# A nanobody against the GIY-YIG domain of UvrC

The starting design is a 118-residue nanobody that sits against helices and a strand of the GIY-YIG domain of *Aquifex aeolicus* UvrABC system protein C, using its framework and all three CDRs. Every structure and effect on binding here is computed, not measured.

Target: EKPGVYLFKKGNRPIYIGKAKNLKKRLLQHLKASEYDSKERAIISNSDNLEWIVTRNEYEALVLEIDLIQQYKPRYNV

Starting nanobody: QVQLVESGGGLVQAGGSLRLSCAASGFTGSIFLMAWFRRAPGKEREFVAAIVWSDGETFYTDSVKGRFTISRDHAKNTVSLQMNSLRPEDTAVYYCATLGDDSSYFYWGQGTRVTVSA

Backbone model:
């Protein structure tokens, strides 16, 4: 798939932001982690939608991820 | 327009079983993932279980492992949740959710109520 940045959201508020080369694979990784990690479980449980922003390459995804985390300071991004 | 219709909720005694179903319609593409969430009175929504549509890989929250089984029926675009050994703390409205292969937005059902009496 295409590289990009994903946002787990509660309403309009991002609660976790990450980047991935493959959104579907990353979502499944989060689901698997939620089976044994309470932070991951909270992210999945509290989210009501998932936004994906496609970027041209992985560098652009990294820059966008940093910008969005700084902008929104999502609860689950330490 | 994507629609999810849950069914199978009701009142059951502790130790009993229920089977929930959720039928999806209105997809223009393939289903990637279907899941169940629940919300108990006065509590936050909780992830329960999910199934990957293509290969059937399943995920369960800790509190339901060994008691609940999620399954899918490709022909009917239906996901089911078999709930065994039910406890009063399983009392909640259960919501079906789905993510399509070509969508970044989760679609949600209206919910079906499950009440487990002591």

Numbering is sequential along each chain, not by antibody convention. The binder's Phe32, Phe37, Phe47, Val52 and Phe59 cover a patch built around target Leu28, Leu31 and Ile44. Binder Arg45 hydrogen-bonds to the backbone of target Ser45 and Ser47, while CDR3 reaches target Lys24, Leu27, Asn49 and Trp52. This is our first reference.

## p.Phe59Arg

Phe59, in CDR2, lies against target Leu28, Leu31, Lys32 and Glu35. Once it becomes arginine, the predicted interaction is severely undermined. No reliable pose emerges, probably because a charged group cannot replace a ring covering two leucines.

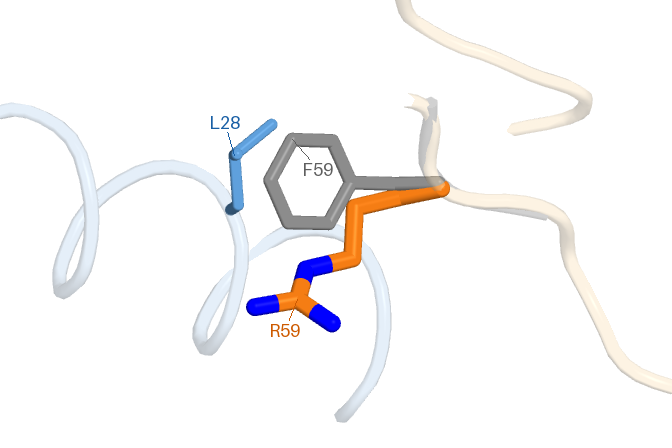
p.Phe59Arg near target Leu28, with the old binder overlaid on the new pose (old side chain gray, new orange, target blue). Throughout, dashed lines are the polar contacts of just the one model drawn; the text follows the consensus of the predictions, so the two can differ.

## p.Gly100Leu, p.Asp102Ser and p.Tyr105Arg

In CDR3, Gly100 and Asp102 make no lasting contact, while Tyr105 rests on target Asn49. The computed verdict on this triple mutant is beneficial, and it becomes the reference. Leu100 and Ser102 graze target Lys24, Arg105 brushes target Asn49 and Leu50, and binder Phe47 gains packing against target Ser45. These modest contacts single out none of the edits.

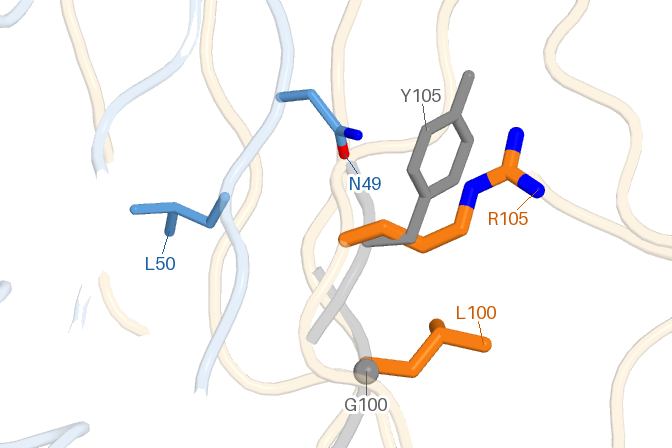
p.Tyr105Arg and p.Gly100Leu, with target Asn49 and Leu50.

## p.Phe106Leu

In this reference, CDR3's Phe106 only skims target Asp48 and Asn49. If the binder takes on leucine here, its engagement will likely be greatly impaired. Leu106 meets target Asn49 and Leu50, forming a backbone hydrogen bond with the latter, but binder Phe37 leaves target Ile44 and binder Arg45 loses both hydrogen bonds. The local gain seems to cost the framework its grip.

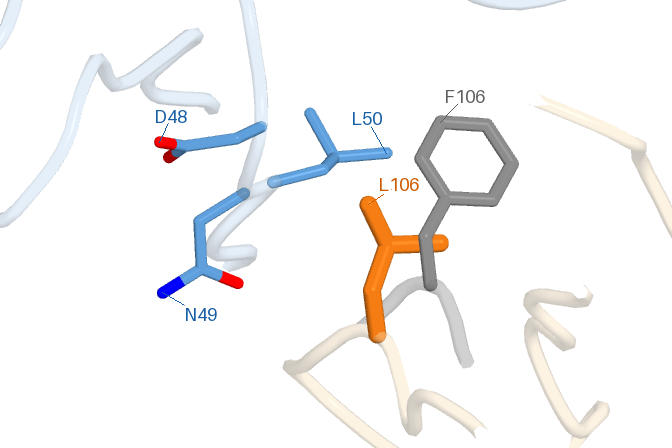
p.Phe106Leu, with target Asp48, Asn49 and Leu50.

## p.Ala50Val, p.Thr58Lys and p.Phe59Asp

In CDR2, Ala50 lightly contacts target Leu31, Thr58 grazes target Glu35, and Phe59 covers the leucine patch. The binder bearing all three edits is predicted to engage far less tightly than the reference. It cannot be placed with confidence. Aspartate facing leucines is a plausible cause, though not an isolated one.

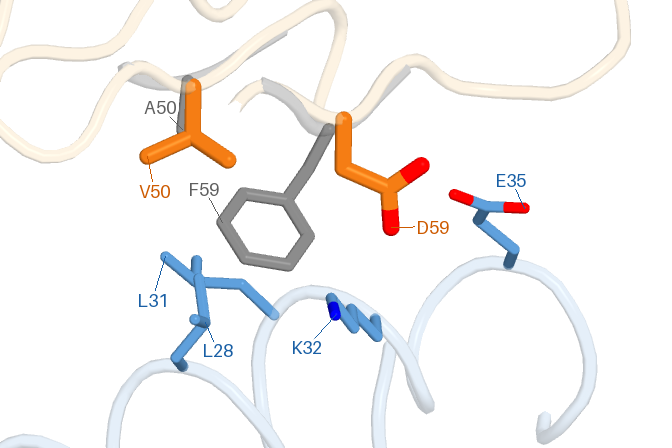
p.Phe59Asp and p.Ala50Val, old binder overlaid on the new pose, with target Leu28, Leu31, Lys32 and Glu35.

## p.Phe59Lys

Besides the leucines, binder Phe59 touches target Lys32 and Glu35. Once lysine replaces it, the modelled interaction is badly weakened, and no dependable pose remains. As with arginine, a possible pairing with Glu35 apparently cannot repay the lost hydrophobic surface.

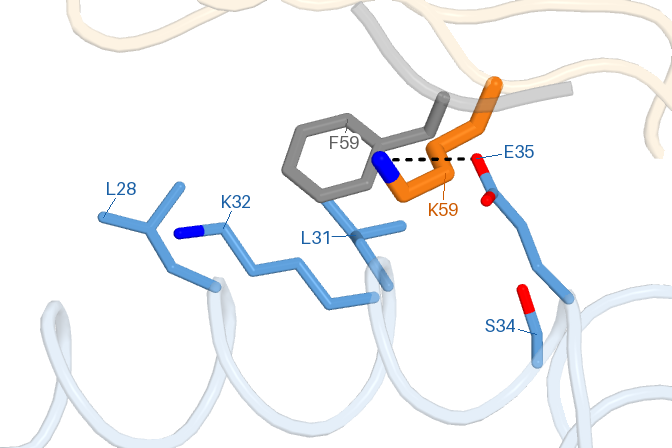
p.Phe59Lys, with target Leu28, Leu31, Lys32 and Glu35.

## p.Phe106Glu

Here glutamate replaces the binder ring that skims target Asp48 and Asn49. The computed verdict is strongly detrimental, with no convincing placement. Repulsion from Asp48 may contribute, but neutral leucine also fares badly, which suggests that the ring itself matters.

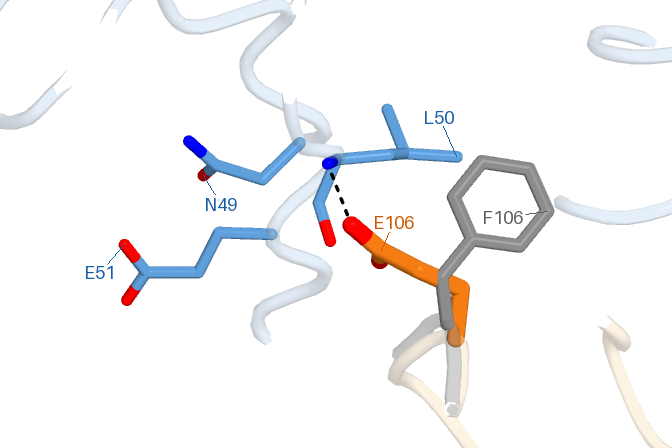
p.Phe106Glu, old binder overlaid on the new pose, with target Asn49, Leu50 and Glu51.

## p.Asp101Arg

Asp101, in CDR3, holds target Lys24 through a salt bridge and a backbone hydrogen bond. If the binder takes on arginine, engagement is expected to suffer greatly. The pose becomes uncertain, plausibly because two positive charges now face each other.

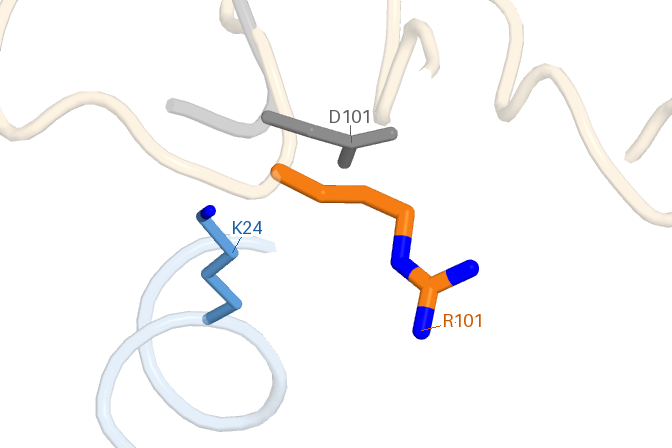
p.Asp101Arg, with target Lys24.

## p.Gly29Ser, p.Ser54Asp and p.Ser102Asp

Gly29 in CDR1 and Ser54 in CDR2 have no stable target partner, and binder Ser102 grazes target Lys24. The binder bearing these edits is predicted to engage less tightly than the reference. None of the new residues makes a lasting contact. Binder Glu57 gains a salt bridge to target Lys32, but binder Phe59 loses target Leu28, and contacts with target Ser45 thin out. The effect looks indirect and cannot be assigned to one edit.

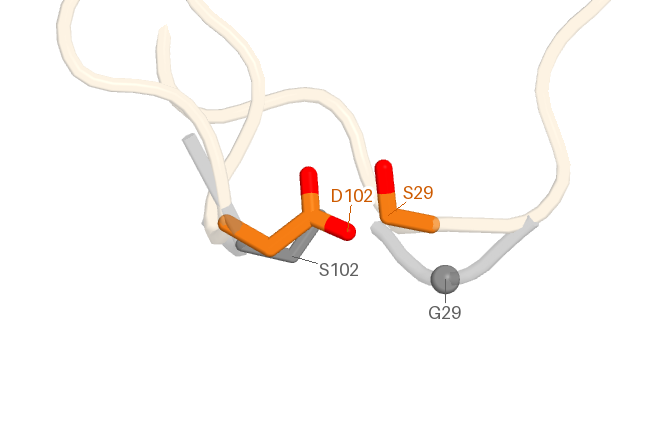
p.Ser102Asp and p.Gly29Ser, with no target residue near enough to draw.

## p.Arg105Ser

Binder Arg105 only brushes target Asn49 and Leu50. Once it is shortened to serine, the predicted interaction is sharply undermined. The nanobody shifts, leaving Ser105 just touching target Trp52. Binder Phe37 trades target Ile44 for Asp48, and binder Arg45 loses its hydrogen bonds. Arginine may help set the pose in a way that its light contacts do not reveal.

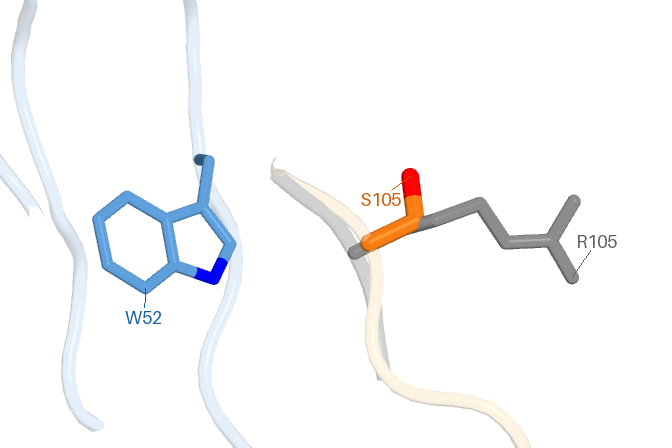
p.Arg105Ser, old binder overlaid on the new pose, with target Trp52.

## p.Asp101Glu

This edit lengthens the CDR3 acid paired with target Lys24 by one methylene. The computed verdict is slightly beneficial, and the mutant becomes the reference. Glu101 keeps the backbone hydrogen bond but not the salt bridge. Binder Leu99 and Ser103 now also engage Lys24, and binder Leu33 meets target Leu31, so the small gain may come from the loops settling more closely.

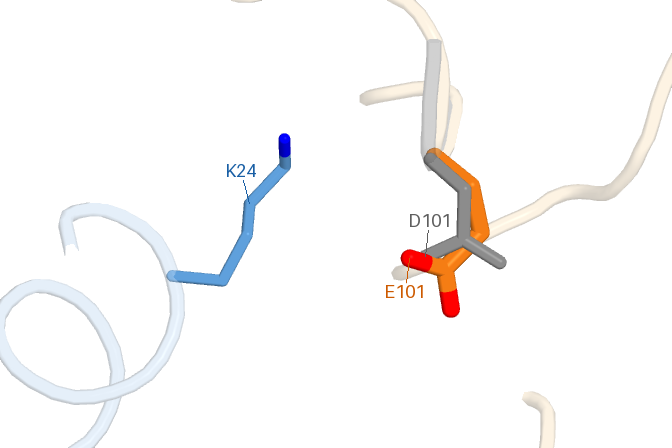
p.Asp101Glu, with target Lys24.

## p.Phe32Asp, p.Thr58Tyr and p.Arg105Trp

Phe32, in CDR1, lies across target Lys24 and Leu28. Binder Thr58 grazes target Glu35, and binder Arg105 brushes target Asn49 and Leu50. If the binder takes on these edits, engagement will likely be severely impaired. No trustworthy pose results. Putting a charge beside Leu28 is suspect, but either new aromatic could share the blame.

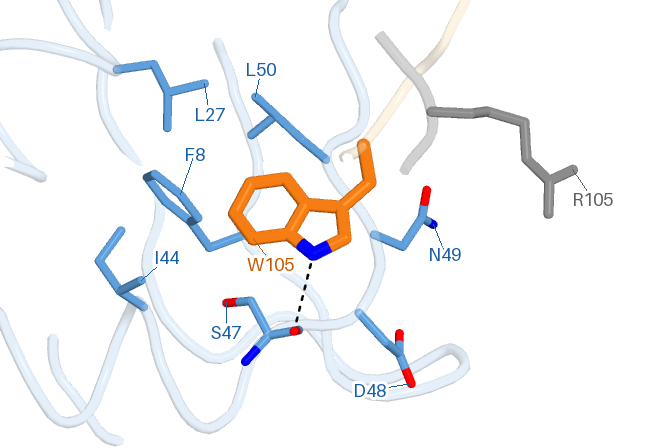
p.Arg105Trp, with target residues including Leu27, Ile44, Asn49 and Leu50.

## p.Phe106Trp

Binder Phe106 now rests against target Leu50. The binder bearing tryptophan here is predicted to engage less tightly than the reference. Trp106 leans on target Asn49 instead, and although other contacts form, those of binder Leu33 and Leu99 disappear. The penalty is milder than with leucine or glutamate, suggesting a site that suits a ring of phenylalanine's size.

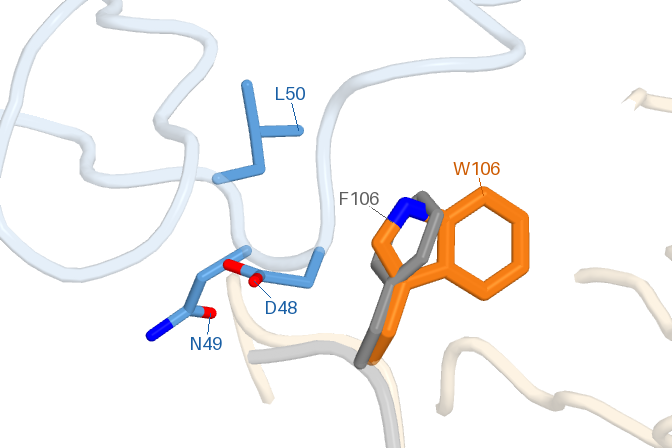
p.Phe106Trp, with target Asp48, Asn49 and Leu50.

## p.Phe32Ile, p.Leu33Met and p.Ser104Ile

In CDR1, Phe32 covers target Lys24 and Leu28, and Leu33 meets target Leu31. CDR3's Ser104 skims target Leu23, Asn49, Leu50 and Trp52. Once all three are replaced, the modelled interaction is greatly weakened, with no well-defined pose. The new side chains are all hydrophobic, so shape is the likelier problem, though we cannot say at which position.

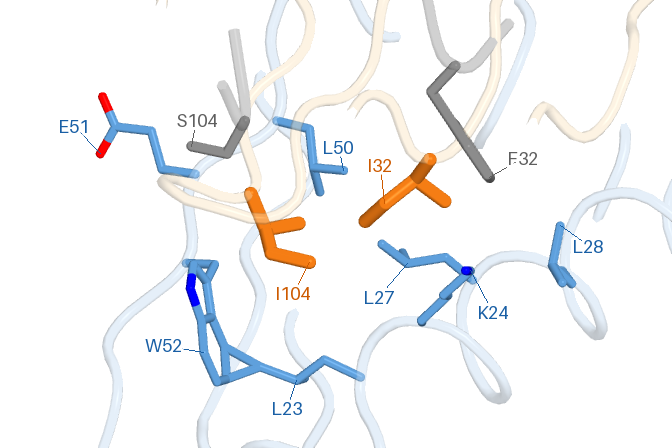
p.Ser104Ile and p.Phe32Ile, with target residues including Leu23, Lys24, Leu28 and Trp52.

## p.Ser104Thr

This edit adds a methyl group to binder Ser104, which sits loosely among target Leu23, Asn49, Leu50 and Trp52. The computed verdict is beneficial, and the edit is kept. Thr104 nestles against target Leu23, probably filling a small gap. Target Asp48 gains a salt bridge with binder Arg45 and packing from binder Phe106, while losing packing from binder Trp108.

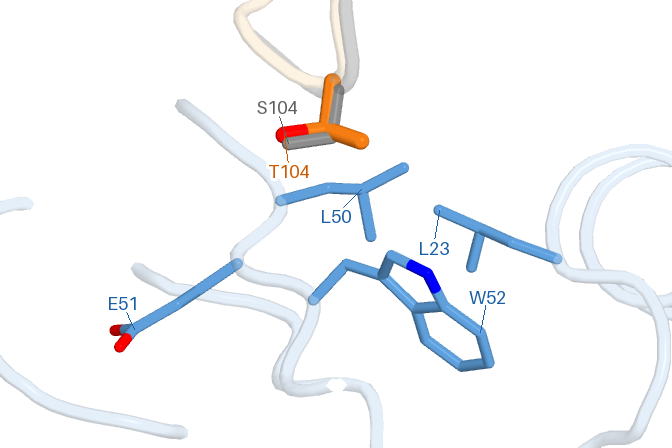
p.Ser104Thr, with target Leu23, Leu50, Glu51 and Trp52.

## The resulting design

The best design overall carries p.Gly100Leu, p.Asp101Glu, p.Asp102Ser, p.Ser104Thr and p.Tyr105Arg, all in CDR3. Its interface is confidently modelled, and it is predicted to bind far better than the starting design.

Final nanobody: QVQLVESGGGLVQAGGSLRLSCAASGFTGSIFLMAWFRRAPGKEREFVAAIVWSDGETFYTDSVKGRFTISRDHAKNTVSLQMNSLRPEDTAVYYCATLLESSTRFYWGQGTRVTVSA

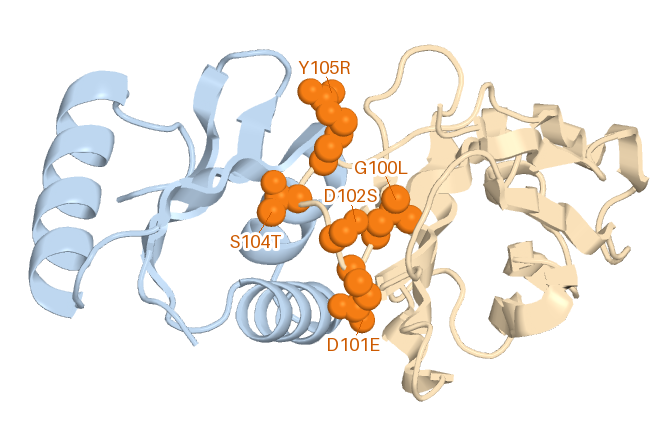
The final complex, target pale blue and binder pale orange, with side chains that differ from the start as orange spheres.

## What this target wants

The predictions favor hydrophobic cover over target Leu28, Leu31 and Ile44. On the binder, Phe59 has the clearest support, while Phe32 is only tested alongside other edits. The framework's Phe37, Phe47 and Arg45 are never edited, but several poorer mutants lose some of their contacts.

In CDR3, the predictions favor an acid at 101 near target Lys24, with glutamate slightly ahead, then threonine at 104 against target Leu23, arginine over serine at 105, and phenylalanine at 106 along the target's strand. They argue against charge at binder position 59, a positive residue at 101, a smaller or larger side chain at 106, and local gains that unseat the framework.